Ranking variants of a minibinder against a CsbD family protein

The starting design is a 76-residue helical minibinder that rests its second and third helices against a CsbD family protein from Pseudomonadota. All structures here are computer models, and every effect on binding is predicted from them rather than measured.

Target sequence: MNADELKGKWQQLVGKLREQWSKLTDDDWQQVKGNKDQLVGKIKERYGVEKEEVEKQLRDFFNKNKDDHQ

Starting design: SKSRDELLAEAKKYVAEARAYYEIVVEKSPENRELAENILFIINVPEDDLPKVGEELVALFRNYRNDLKILAEAAQ

This is the structural model for those sequences.
Amino acid sequence: MNADELKGKWQQLVGKLREQWSKLTDDDWQQVKGNKDQLVGKIKERYGVEKEEVEKQLRDFFNKNKDDHQ
Amino acid sequence: SKSRDELLAEAKKYVAEARAYYEIVVEKSPENRELAENILFIINVPEDDLPKVGEELVALFRNYRNDLKILAEAAQ
Repeated sequence: MNADELKGKWQQLVGKLREQWSKLTDDDWQQVKGNKDQLVGKIKERYGVEKEEVEKQLRDFFNKNKDDHQ
Repeated sequence: SKSRDELLAEAKKYVAEARAYYEIVVEKSPENRELAENILFIINVPEDDLPKVGEELVALFRNYRNDLKILAEAAQ
């Protein structure tokens, strides 16, 4: 995979992540960038779901989409 | 067969390698900086999921490390 193809795959993954939790605003994504605990907290706030369920959804999301790089 | 502690150590190794490659990309290839930052953003989300570390999470971090390696090698 060359750098251009890799860029496209990552842009697609970021788009899917934001679509999965679309109640998060652009400011929310910027604030939580790189911090899982803040992301989990923001998802709990916006969706009203328990921490354990949010963590499961995050694991499921990344496991489902890991093959996009292979 | 691998213990949770072994899987966690392996995942942390891949994360550390990915961050090292990220630093190379930023230094040598500023035009790829945004792409490299997007990869690191995604890496940081699952990093602390210790109770559920398994082969799938380790493979995810290995793939992310490999992506940054490709960008770093292209930059050099």

Binder residues L35, I39, I42 and Y64 gather around the target's W10, to which binder D67 makes a hydrogen bond. Binder D67 and L71 lie against target L6, binder I42 and L60 meet target F62, and binder D49 forms a salt bridge with target R59. Each variant is built on the best design so far, called the reference, and compared with it. Mutations always refer to the binder.

For predicted binding, D49K with N63M is neutral. Lysine gives up the salt bridge to target R59, while methionine settles against target K66 and H69, where asparagine made little contact. A loss and a gain may cancel, and the starting design remains the reference.

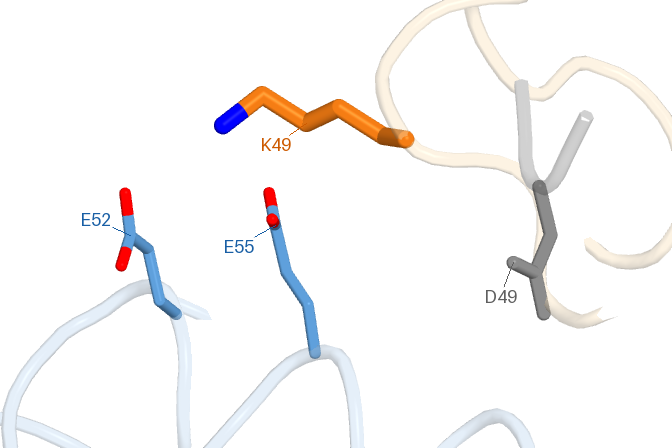
D49K near target E52 and E55, with the old binder laid onto the new pose, the old side chain gray, the new one orange and target residues blue. In every panel, a dashed line is a polar contact in that particular model; the text counts only contacts that most of the models share.

Against the reference, F41L with P46L likely wins on binding. On helix 2, F41 only grazes target G34, whereas leucine fits among target V32, G34, K36 and L39, perhaps because it suits the space better than a rigid ring. L46 adds only faint contacts, though replacing proline may steady the helix. Either could be responsible, and both carry forward.

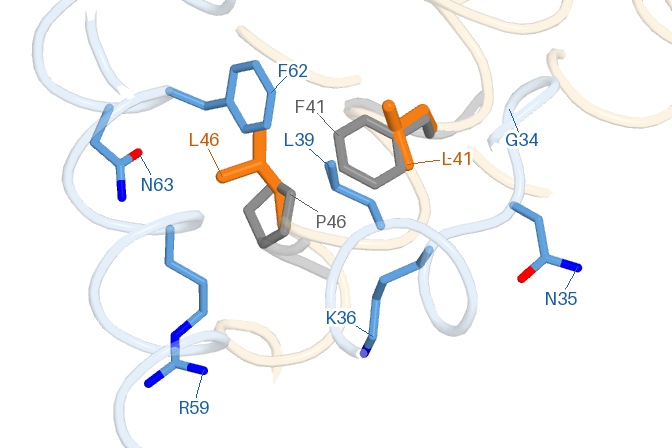
F41L and P46L near target G34, K36, L39 and F62, with the old binder laid onto the new pose.

With V45I and L60A, predicted binding stays put. Isoleucine meets the same target residues as valine (K36, L58, R59 and F62), and alanine on helix 3 loses leucine's contact with target K66. A tie can conceal opposing effects, so neither mutation is necessarily neutral alone. The reference is unchanged.

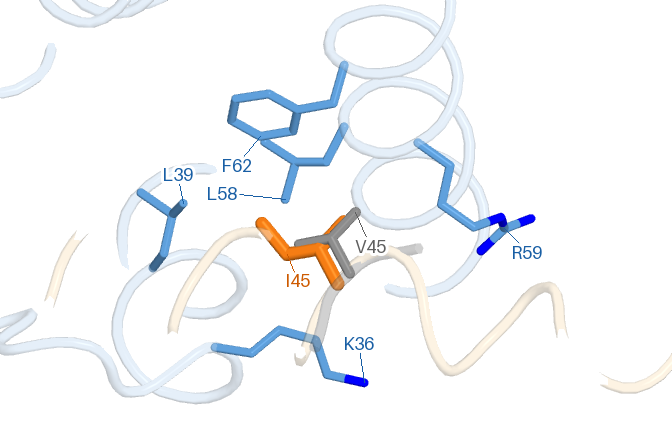
V45I among target K36, L58, R59 and F62.

The N32L and L35V variant is predicted to bind the target better. Valine keeps leucine's contacts with target K7 and W10, and position 32, previously out of contact, now brushes K7. Binder E31 also gains a salt bridge to that lysine, so the benefit may be indirect. Both mutations join the reference.

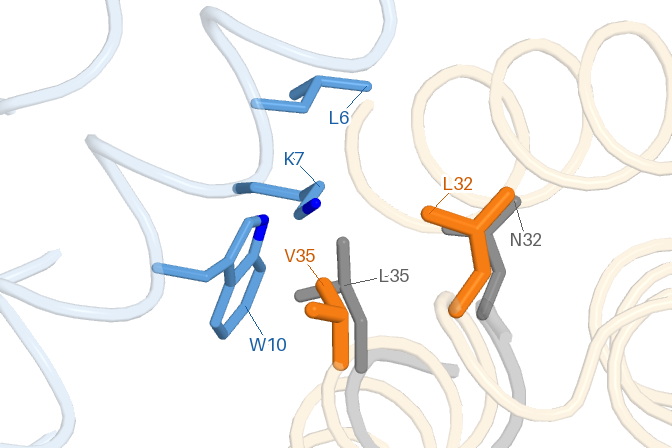
L35V and N32L beside target L6, K7 and W10.

With L60A alone, the binder is expected to hold the target more firmly. This time alanine retains the contact with target K66 and adds target D68, while binder L41 and L46 gain contact with target F62. A smaller side chain may let the surfaces seat more closely, a benefit V45I may have masked earlier. L60A is kept.

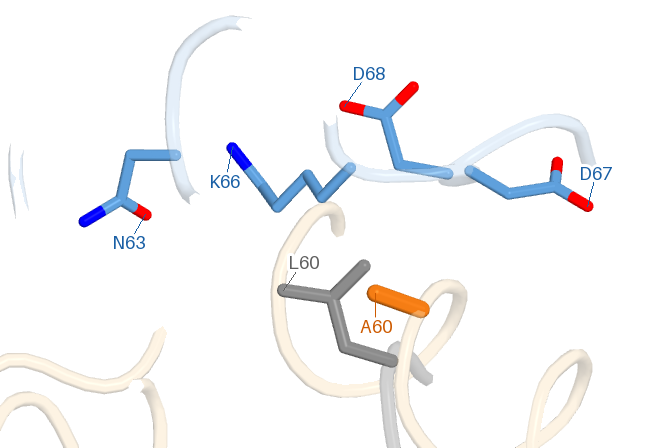
L60A beside target N63, K66 and D68.

For predicted binding, the combination E37R, D48N and D67T is strongly detrimental. Position 37 still meets target K33, but N48 reduces a salt bridge with target K36 to a hydrogen bond. T67 loses both aspartate's salt bridge to target K9 and its hydrogen bond to target W10. Removing acids that face lysines plausibly explains the drop, and the reference stands.

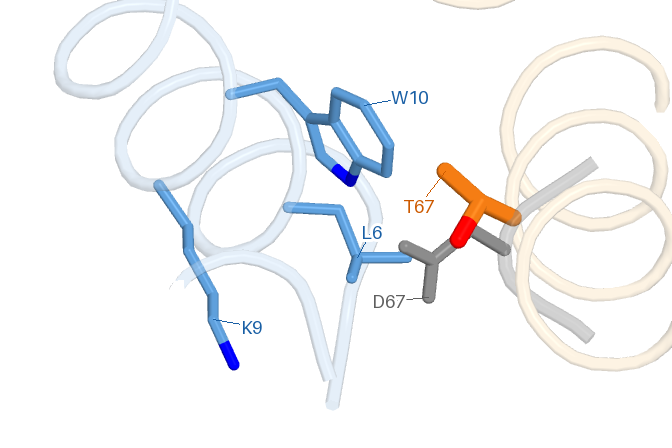
D67T beside target L6, K9 and W10.

Against the reference, L41V with L57M likely loses on binding by a wide margin. Leucine spans target V32, G34, K36, L39 and F62, but the shorter valine reaches only G34. Binder position 57 has no stable contact before or after, which makes L41V the likelier cause.

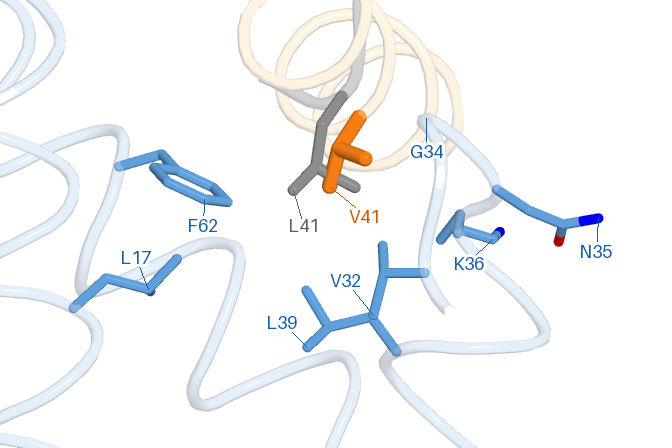
L41V among target V32, G34, K36, L39 and F62.

With E37T, L46V and D67S, predicted binding goes down sharply. T37 stays against target K33. Valine at 46 keeps target F62 but no longer reaches target N63 or K66. Serine preserves the hydrogen bond to target W10 yet lacks the charge to pair with target K9, so lost reach and lost charge may both contribute.

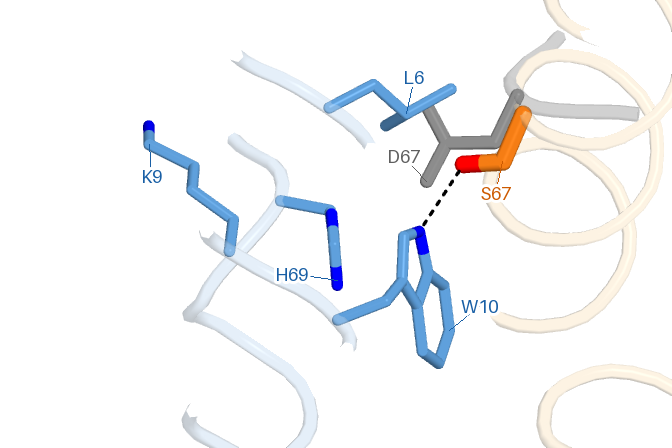
D67S near target L6, K9 and W10.

The I42T, V45Q and Y64E variant is predicted to bind far worse. The model cannot place it reliably, so there are no new contacts to read. The original residues cover target W10, L58 and F62, and polar or charged replacements probably suit that hydrophobic surface poorly.

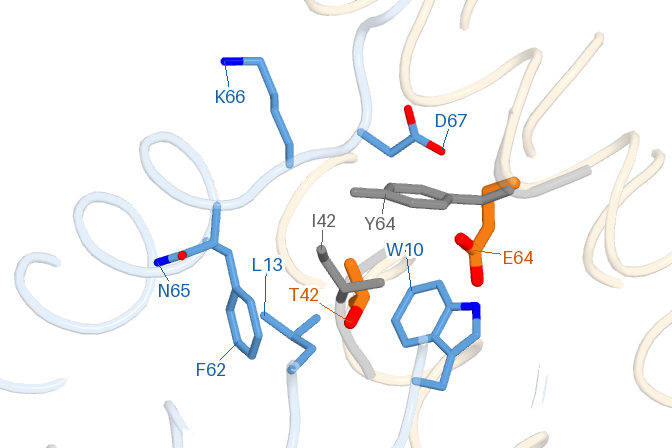
Y64E and I42T near target W10, F62 and K66, with the variant laid onto the earlier design's pose.

With N63R, the binder is expected to hold the target less firmly. In the reference, this helix 3 asparagine hydrogen-bonds to the backbone of target D67 and H69. Arginine only skims that stretch, perhaps because its polar tip extends too far to make the same bonds.

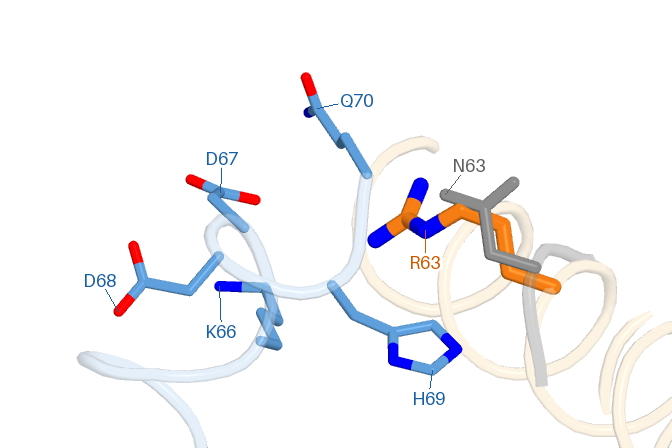
N63R along target K66, D67, H69 and Q70.

For predicted binding, the set E37N, A59E and N63Q is detrimental. N37 keeps the contact with target K33, but Q63 loses asparagine's backbone hydrogen bonds. E59 gives up alanine's contact with target D68, possibly because the two acids repel. The share of each mutation is unknown.

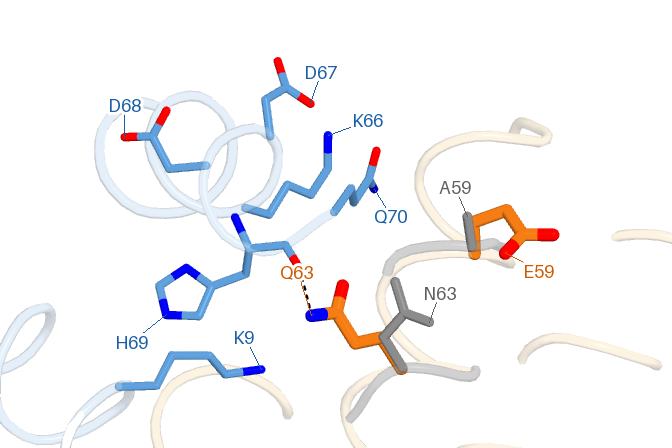
N63Q and A59E near target D67, D68 and H69.

Against the reference, I39R with L41V likely loses heavily on binding. Arginine hardly reaches target W10, which isoleucine covers, and valine again lets go of target K36, L39 and F62. Helix 2 thus gives up hydrophobic contact in two places, a plausible reason for the drop.

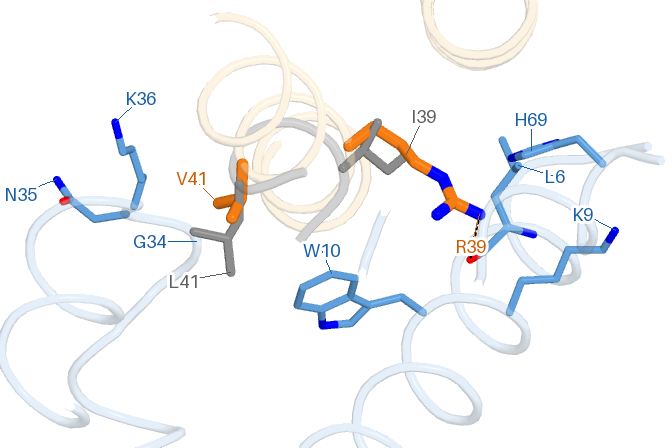
L41V and I39R with target W10, G34, N35 and K36.

With I39F alone, predicted binding falls steeply. The ring lies against target L6 instead of W10, and binder V35 loses W10 too. Hydrophobicity alone appears insufficient here, and the side chain probably needs a shape that fits beside the tryptophan.

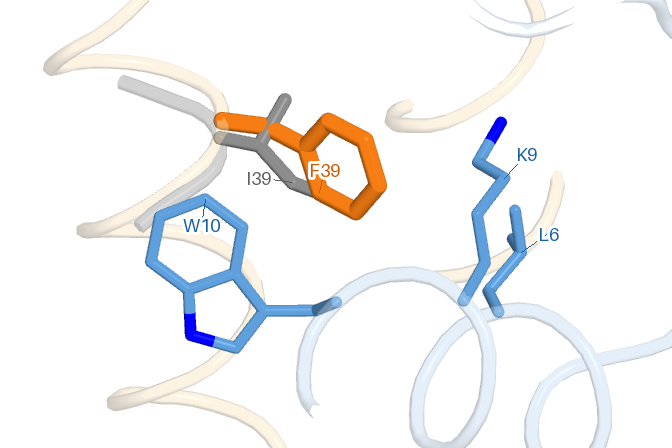
I39F beside target L6, K9 and W10.

The V45I and I70M variant is predicted to bind much worse. I45 keeps valine's partners, and methionine adds target M1 and A3 to the contacts with N2 and L6, so the local contacts do not explain the result. Elsewhere, binder L41 loses target F62 and binder L46 loses target N63 and K66, suggesting that the binder sits differently.

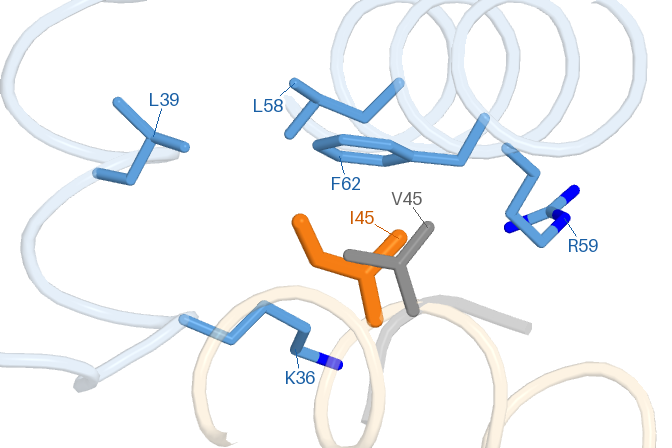
V45I with target K36, L39, L58, R59 and F62.

With D67E and L71H, the binder is expected to hold the target far less firmly. No dependable bound arrangement emerges. In the reference, binder D67 bonds to target K9 and W10, and binder L71 rests on target A3 and L6. A longer acid may misplace those bonds, and the more polar histidine may fit the nonpolar patch badly.

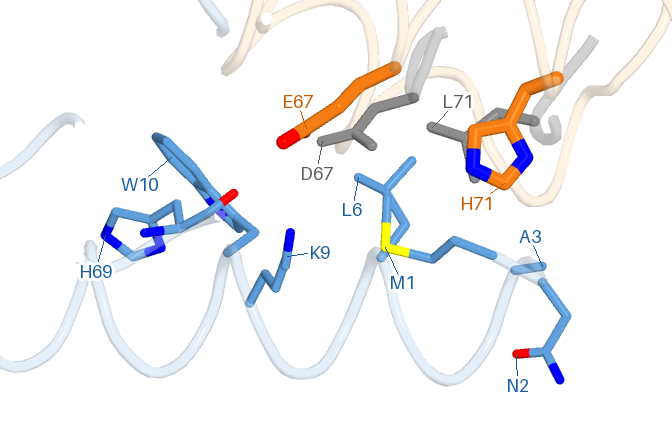
D67E and L71H near target A3, L6, K9 and W10.

For predicted binding, A60H with I70S is strongly detrimental. Histidine keeps target K66 but loses target D68, restoring bulk where alanine seems to fit well. Serine only grazes target M1 and L6, whereas isoleucine sits against N2 and L6. Either change could be costly.

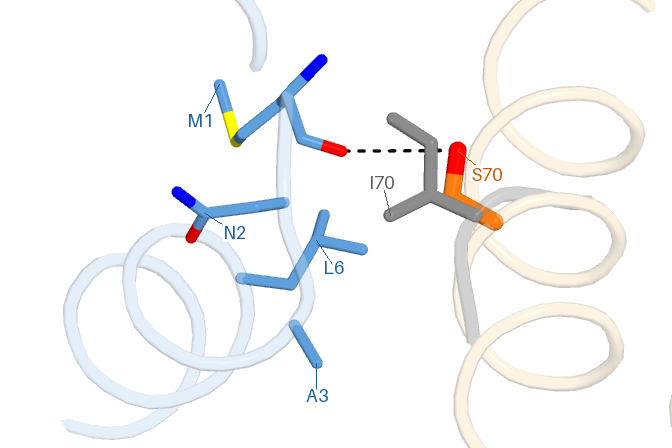
I70S beside target M1, N2, A3 and L6.

Against the reference, V35Q with I39L likely loses on binding, and by a lot. Glutamine keeps target K7 but loses W10, and leucine makes only glancing contact with that ring. This fits a preference for isoleucine's shape at binder position 39, although the pair does not isolate it.

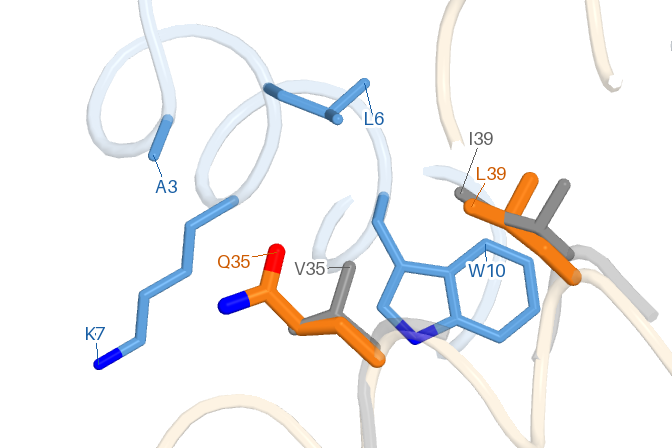
V35Q and I39L near target L6, K7 and W10.

With E37F, I42A and N63Q, predicted binding goes up. F37 meets target K33 as glutamate does, alanine retains isoleucine's contacts with target W10 and F62, and Q63 loses the backbone hydrogen bonds. These contacts do not readily explain the gain. The ring may cover the lysine's carbon chain better, or alanine may ease crowding between the target's aromatics. All three mutations enter the reference.

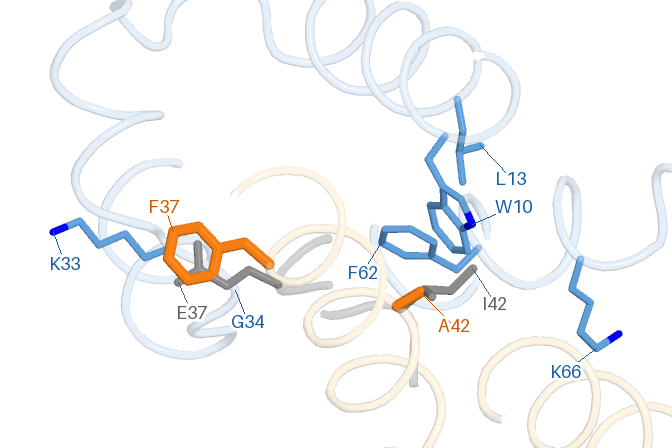
I42A and E37F with target W10, K33 and F62.

The D48N, D49E and L57P variant is predicted to bind worse. E49 preserves the salt bridge to target R59, while N48 trades the one to target K36 for hydrogen bonds with K36 and E55. Position 57 stays at the fringe of the interface, but proline may disturb helix 3. These mutations are not kept.

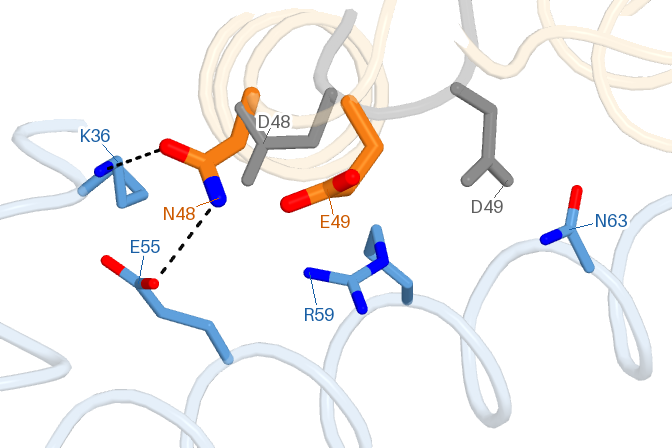
D48N and D49E near target K36, E55 and R59.

The best design overall carries N32L, L35V, E37F, F41L, I42A, P46L, L60A and N63Q. It is predicted to bind far better than the start, and its interface is modelled with confidence.

Final design: SKSRDELLAEAKKYVAEARAYYEIVVEKSPELREVAFNILLAINVLEDDLPKVGEELVAAFRQYRNDLKILAEAAQ

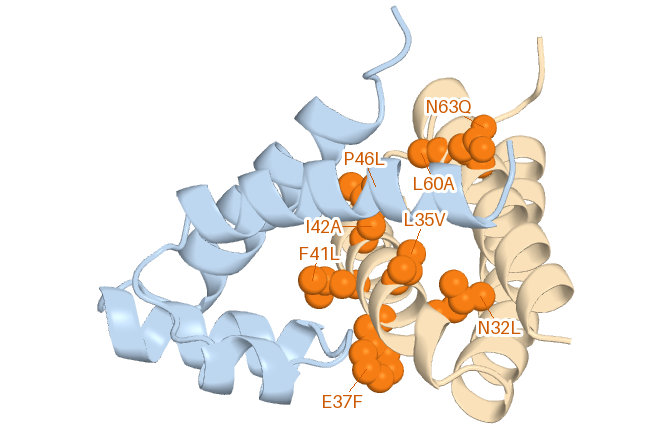
The whole final complex, with the target pale blue, the binder pale orange and side chains that differ from the start as orange spheres.

The predictions favor a closely fitted hydrophobic face over target W10 and F62, supplied by binder V35, I39, A42, V45, L46 and Y64. Binder position 41 does best with leucine, which reaches from the target's G34 loop to F62, and binder I70 and L71 provide nonpolar cover for target L6. Alanine is favored at binder position 60. Around this face, acids meet the target's basic residues: binder E31 pairs with K7, D48 with K36 and D49 with R59. Aspartate is also favored at binder position 67, where it hydrogen-bonds to target W10.

The predictions argue most directly against phenylalanine at binder position 39 and arginine at 63. Combined mutations also caution against other replacements for I39 or D67, shortening L41 or L46, enlarging V45, neutralizing D48, putting polar groups on the hydrophobic face and placing proline within an interface helix.